# A helical minibinder against a Bacteroides TlpA family protein disulfide reductase

Target sequence: MKDTAGKEWGNAEVSGRPMVLNFWYTSCGPCIGEMPELNKWVELYPDVTYLATTFDSAAQIKKIVESRPFRFTQIADELFFFDTFHVSGMPVTILTDKKGIIRHIEEGTGMAKLRYMTDLLKRMVEE

Starting binder: GESEEEREKRILEEMKKVFEAAREGKITFAEFYDKMKELWEQVKGSTKARYWLSKLFAELLKKQ

Modelled complex:
């Protein structure tokens, strides 16, 4: 996976830290609605890799994040994940532990789902 | 010998196995990503395969 600044995010880049991978798109209201809570994770747990991936272009991302801060590393133009994870349940959030093992996949968003993922993220950081 | 439809179904079944292995903790996310991308490259030009892929993974996401 390559971010909008050109950095590659492969196994070596994510190894040894928990990872949060968020699938979103720029016209997804629920995706945008959860960003303030996701941004709190970045502040609270800096030793985690935070990636946001979308099929939208870097220009489309920039237009939204200029007024709606989203502090995840942005991966644009990604078609593979969206063919793999059907868009009917966006956002999708994958949490992996320090060993790179998937611990949770969340479809959709909401206070209960965000609370669950926050608790899991805290546990994974402490493991 | 294998028809295009048979090939596509075989690839989609392998994708299902890879996804399940990742969910079960048998492979890492990095291994899952690499294997899935390789398989997806083999079917991404097929509208039928893309449709079946989207339905397959929607079902798999519901099973967690």
């Amino acid at each position: 996976m390559k971010d909008t600044a050109g950095k590659e995010w492969g196994n070596a880049e994510v190894s040894g830290r928990p990872m949060v991978l968020n699938f979103w798109y720029t016209s997804c209201g629920p995706c945008i609605g959860e960003m303030p809570e996701l941004n709190k994770w970045v502040e609270l747990y800096p030793d985690v890799t935070y990636l946001a991936t979308t099929f939208d272009s870097a220009a489309q991302i920039k237009k939204i994040v200029e007024s709606r801060p989203f502090r995840f590393t942005q991966i644009a133009d990604e078609l593979f994940f969206f063919d793999t994870f059907h868009v009917s349940g966006m956002p999708v959030t994958i949490l992996t532990d320090k060993k790179g093992i998937i611990r949770h996949i969340e479809e959709g968003t909401g206070m209960a789902k965000l609370r669950y993922m926050t608790d899991l993220l805290k546990r994974m950081v402490e493991e | 010998g294998e028809s295009e439809e048979e090939r596509e179904k075989r690839i989609l079944e392998e994708m299902k196995k890879v996804f399940e292995a990742a969910r079960e903790g048998k492979i890492t996310f990095a291994e899952f990503y690499d294997k899935m991308k390789e398989l997806w490259e083999q079917v991404k030009g097929s509208t039928k395969a893309r449709y079946w892929l989207s339905k397959l993974f929607a079902e798999l996401l519901k099973k967690q």

The site spans target helix residues L79 to S88, a nonpolar strand surface (M19, L21, I94, T96, I105), the loop from K99 to I102, and residues near the N-terminus. All structures and binding outcomes here are computed predictions; none comes from an assay.

Each round alters the template, the best binder so far, which is replaced only when predicted binding improves.

## The target helix and its surroundings

Round 1 makes L53K and F57Q in the binder's third helix, where both original residues rest on target T84. Predicted binding is weaker. K53 forms a salt bridge with target D83, Q57 hydrogen-bonds to the backbone of target S88, and the binder shifts. These polar contacts probably repay too little of the lost nonpolar packing.

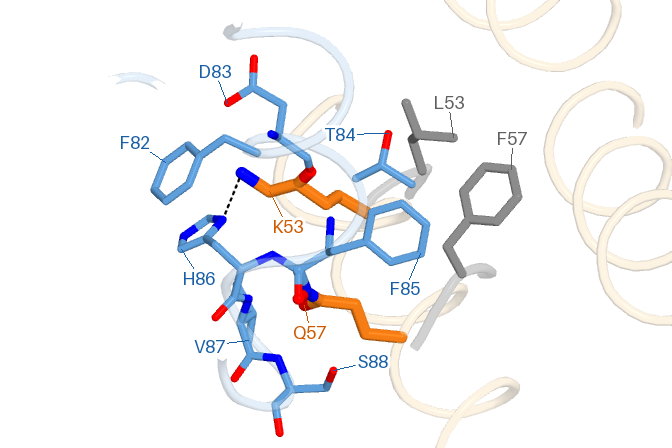
L53K and F57Q beside target D83, T84 and S88, with old side chains gray, new ones orange and target residues blue. Only one of the repeated predictions is pictured each time, with dashes for its possible hydrogen bonds; the description keeps to bonds found in a majority of the models.

Round 2 combines K37M and R50W. In the second helix, K37 lies against target F80; in the third, R50 pairs with target D83. Predicted affinity is lower. Both replacements touch the same partners, but tryptophan cannot supply the salt bridge, a plausible cost.

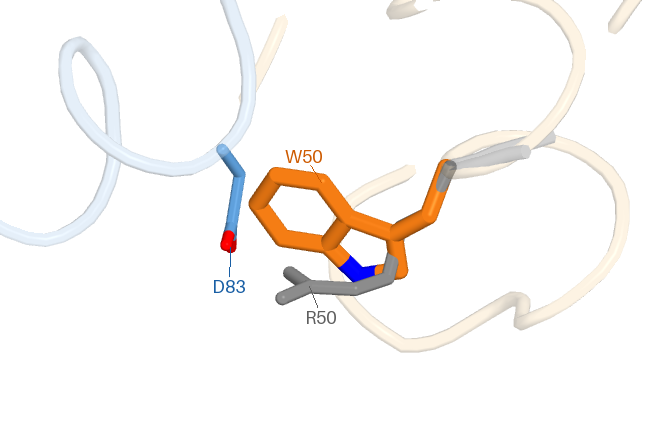
R50W beside target D83.

Round 3 tries R50K, again at that salt bridge, and L61K, whose third-helix leucine contacts target F85 and I105. The predicted effect is negative. K50 only grazes target D83, suggesting that arginine's reach matters as well as its charge. K61 trades its nonpolar partners for a salt bridge with target E107.

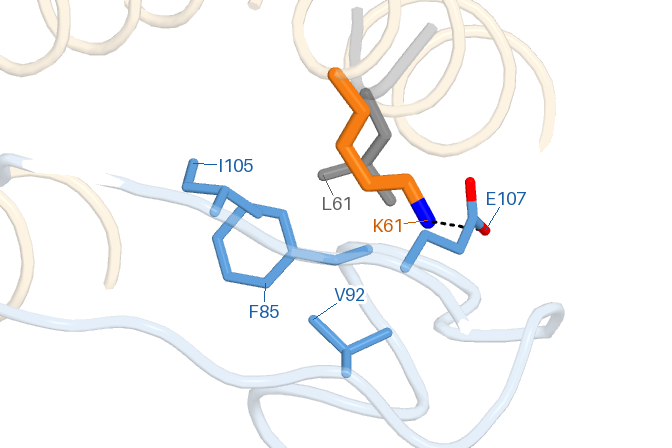
L61K with target F85, I105 and E107.

## The strand surface and the adjoining helix

Round 4 pairs F29L with K37W, at the target F80 contact. F29, early in the second helix, nestles among target M19, L21, F81, T96 and I102, and its backbone hydrogen-bonds to target G100. The variant is predicted to bind much more weakly. L29 keeps the backbone bond but loses target L21 and F81, so it may underfill the pocket. W37 stays on target F80 and could share the blame.

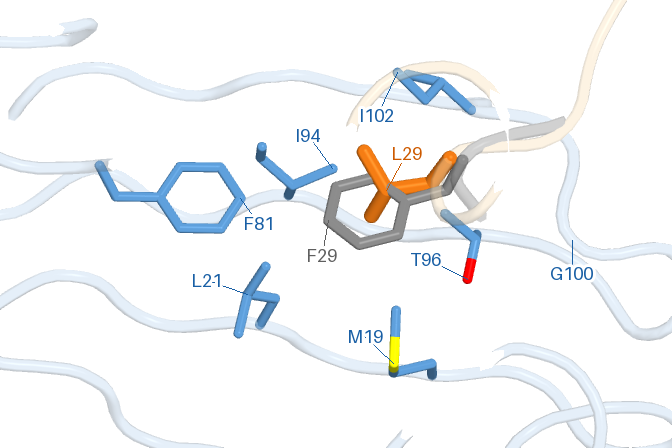
F29L among target M19, L21, F81, T96 and I102.

Round 5 introduces R23I and W40V. R23, in the first helix, touches target I105; W40, in the second, covers target L79, F80 and D83 and hydrogen-bonds to the last. Predicted affinity is about the same, and the template stays. I23 has no lasting contact, while V40 sits on target F80 and T84. New packing by binder M36 and F57 may offset the losses.

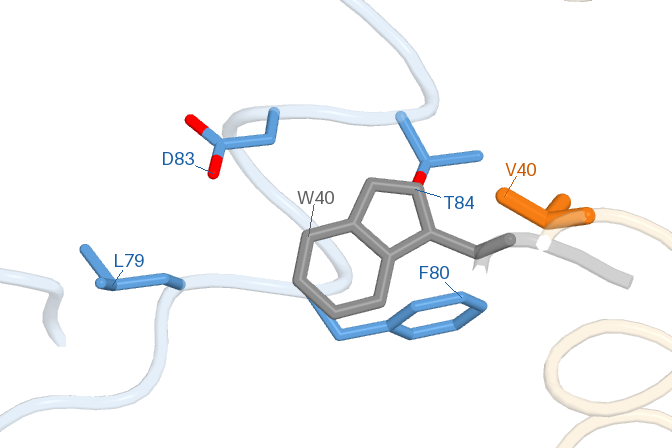
W40V with target L79, F80, D83 and T84.

Round 6 makes L53M, at the target T84 contact, and A58Y, at a third-helix position with no regular partner. By the model, this variant is less likely to bind. M53 keeps its partner and Y58 merely brushes target E107. The added bulk may disturb the fit, since binder F19 and R23 leave target I105.

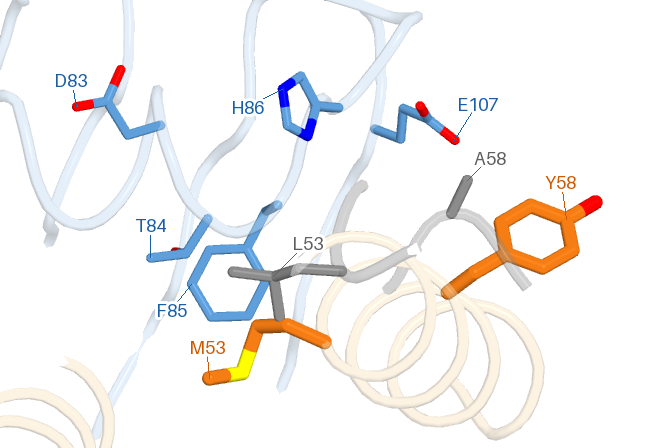
L53M and A58Y near target T84 and E107.

Round 7 combines F29Y, in the nonpolar pocket, with Q64E. The terminal glutamine lies against target I105 and hydrogen-bonds to its backbone. Predicted binding is far weaker. Y29 keeps most pocket contacts, exchanging target F81 for I94, while E64 disengages. Burying a hydroxyl may be costly, but its effect cannot be separated from the lost terminal contact.

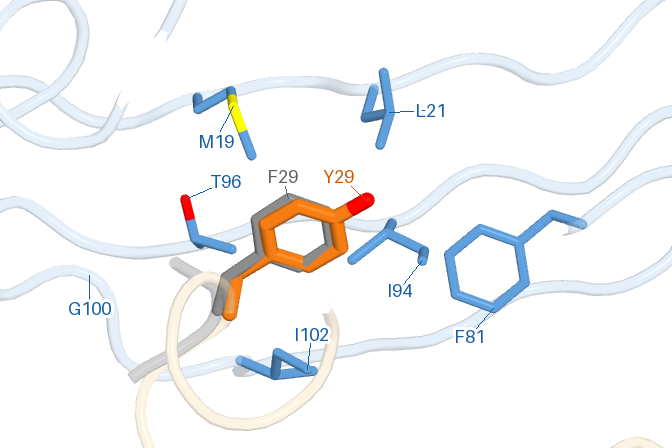
F29Y among target L21, F81, I94 and I102.

Round 8 makes R23M and F57Y, whose original residues touch target I105 and T84, respectively. Predicted affinity is higher, and this variant becomes the template. M23 spans target I102 and I105, and Y57 lies against target F85. Methionine on isoleucines and ring against ring are both plausible sources of the gain.

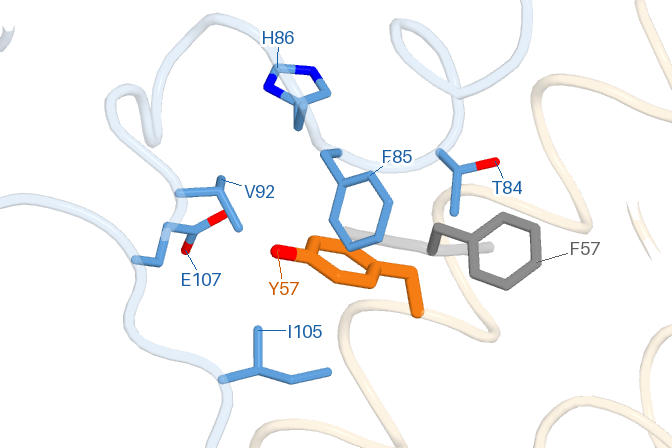
F57Y with target T84, F85 and E107.

Round 9 tests F19Y and R50E. In the new template, first-helix F19 touches target T84 and R50 leans on target D83. The variant is predicted to bind more weakly. Neither replacement holds a contact, and glutamate is probably repelled by the target's aspartate.

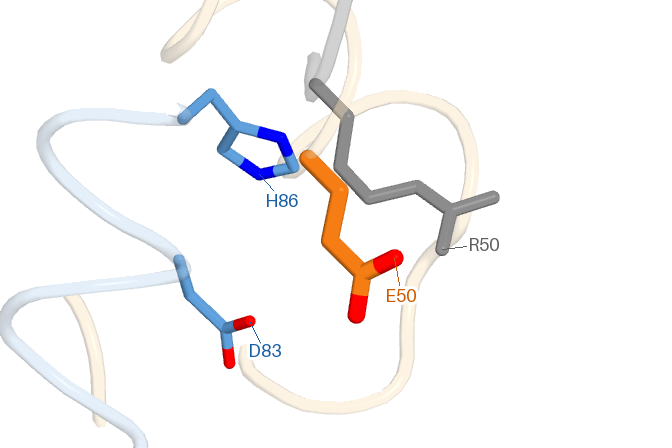
R50E near target D83 and H86.

## The loop and the N-terminal edge

Round 10 pairs T28H with K37Y. T28, in the loop before the second helix, touches target G100, and K37 rests on target F80. The predicted effect is negative. H28 extends to target V14 and M19, and Y37 to target E78. However, the binder shifts and its F29 loses target M19 and L21, suggesting that gains at the rim come at the pocket's expense.

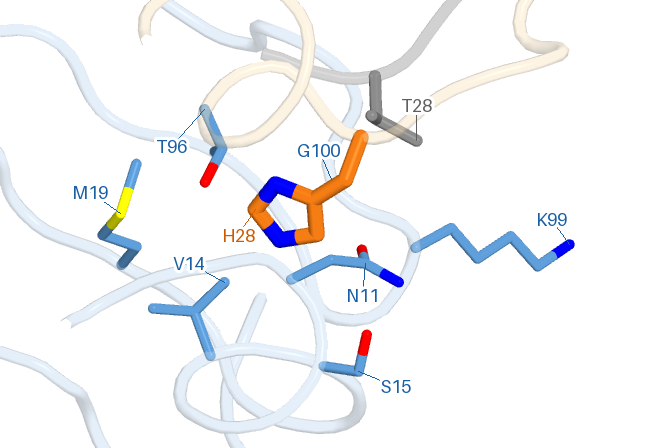
T28H with target V14, M19 and G100.

Round 11 makes A30M and E31Q in the second helix. A30 touches target N11, while E31 has no consistent partner. Predicted binding is stronger, so both substitutions join the template. M30 stretches across target M1, G10, N11 and V14, whereas Q31 remains free. The wider packing is the likelier explanation, though removing a negative charge may also help.

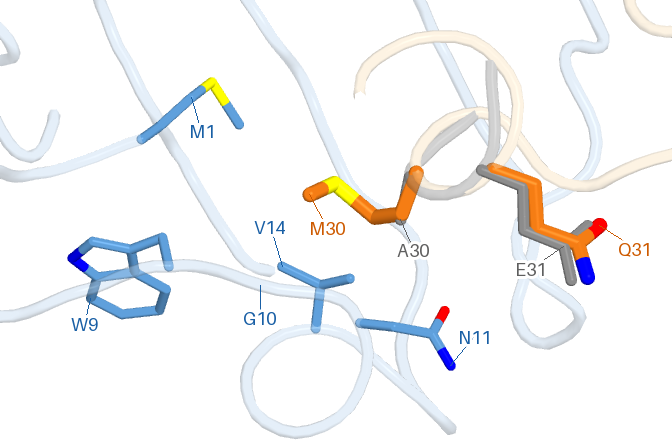
A30M and E31Q near target M1, G10, N11 and V14.

Round 12 tries G25E and F29H. Loop residue G25 skims target I101, and F29 fills its pocket, which now includes target I94. Predicted affinity is lower. E25 settles on target I101, but the binder moves and H29 retains only target I94, I102 and the backbone bond. Histidine is probably too small and polar here.

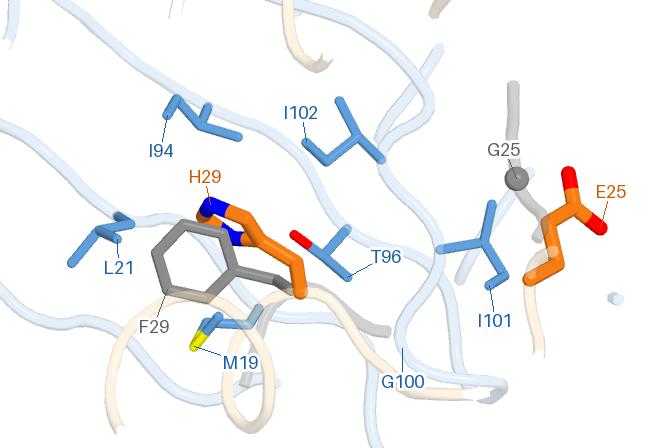
F29H and G25E with target I94, I101 and I102.

## The strand edge and the pocket

Round 13 makes L61I and Q64G. L61 contacts target I105 and E107; Q64 touches target H104 and I105, bonding to the latter's backbone. The model makes this variant less likely to bind. I61 keeps both partners, while G64 lets go, pointing to the missing glutamine as a likely cause.

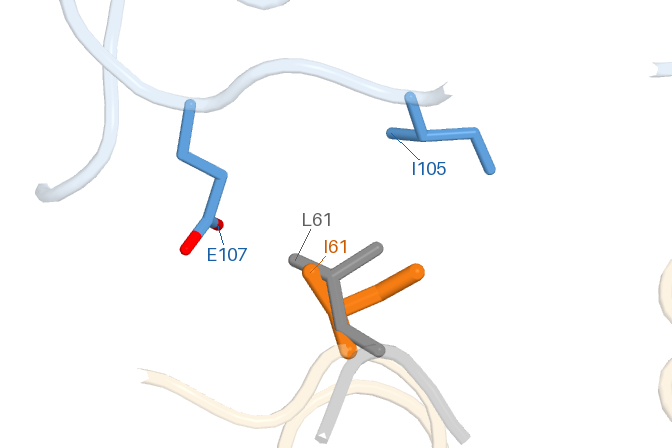
L61I beside target I105 and E107.

Round 14 combines G25H, beside target I101, with F29W in the pocket. Predicted binding is essentially unchanged, and the template stands. H25 meets target I101. W29 loses target M19 and F81 but holds L21, I94, T96, I102 and the backbone bond. A large, mostly nonpolar ring appears acceptable here.

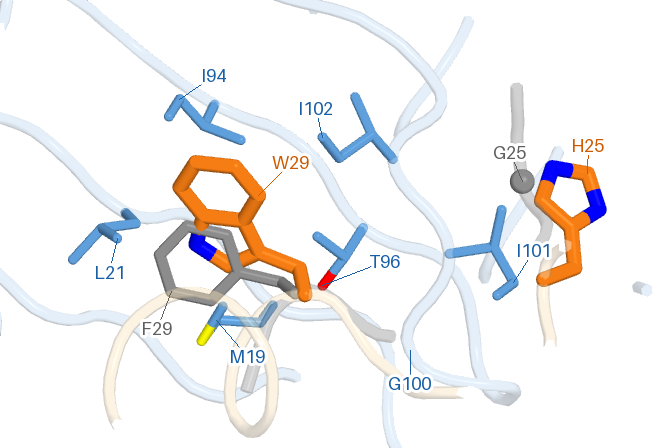
F29W and G25H with target L21, I94, I101 and I102.

## The rim around target F80

Round 15 pairs G25I with K37F, at positions that meet target I101 and F80, respectively. The variant is predicted to bind more weakly. Both replacements sit against those same partners, and the contacts give no clear explanation. Position 37 may prefer a positive charge, given the nearby target E78.

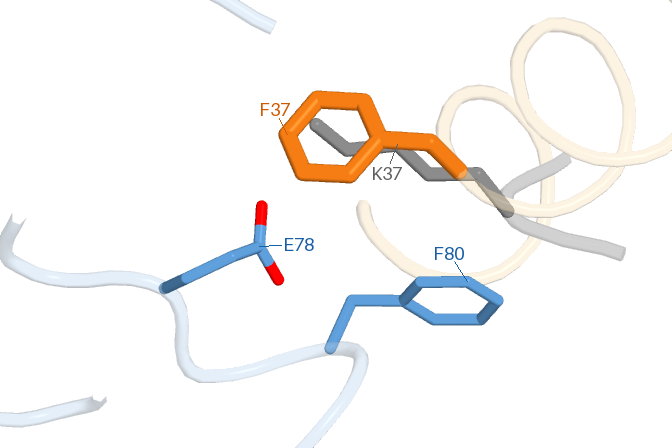
K37F beside target E78 and F80.

Round 16 makes R7K and M36S. R7, in the first helix, has no regular target contact; M36, in the second, rests on target F80. The predicted effect is positive, and the template takes both substitutions. K7 stays clear of the target and S36 still touches target F80. Binder K37 gains a salt bridge with target E78, and binder W40 reaches target L79. The smaller serine may let these neighbors settle, although it is never tested alone.

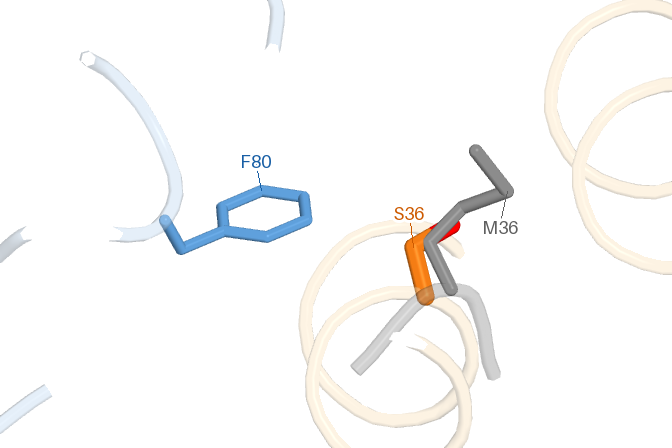
M36S beside target F80.

## What the target favors

The best design carries R7K, R23M, A30M, E31Q, M36S and F57Y. It is predicted to bind much more tightly than the starting binder, and its interface is modelled with confidence.

Final binder: GESEEEKEKRILEEMKKVFEAAMEGKITFMQFYDKSKELWEQVKGSTKARYWLSKLYAELLKKQ

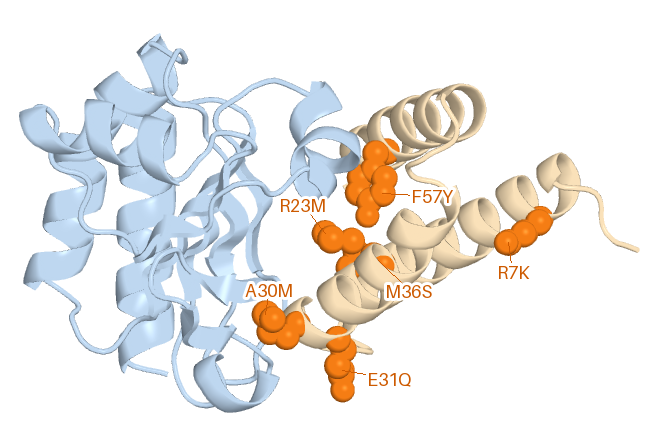
The final complex, with the target pale blue, the binder pale orange and side chains that differ from the start as orange spheres.

Because substitutions come in pairs, preferences at single positions are inferences. The predictions favor phenylalanine at binder position 29, filling the pocket around target L21 and I94 while its backbone bonds to target G100. Tryptophan seems tolerated; leucine, histidine and tyrosine appear best avoided.

Around that anchor, they favor methionine at binder position 23 against target I102 and I105, methionine at 30 on the N-terminal edge, and tyrosine at 57 against target T84 and F85. Binder Y33 and W40 cover target F80, although W40 seems replaceable, and a small side chain suffices at 36. Binder L53 and L61 keep nonpolar packing, and Q64 holds the strand edge.

At the acidic rim, the predictions favor binder R50 facing target D83 and binder K37 facing target E78. They argue against replacing those residues, putting lysine at the nonpolar contacts, or adding rim bulk that draws binder F29 out of its pocket.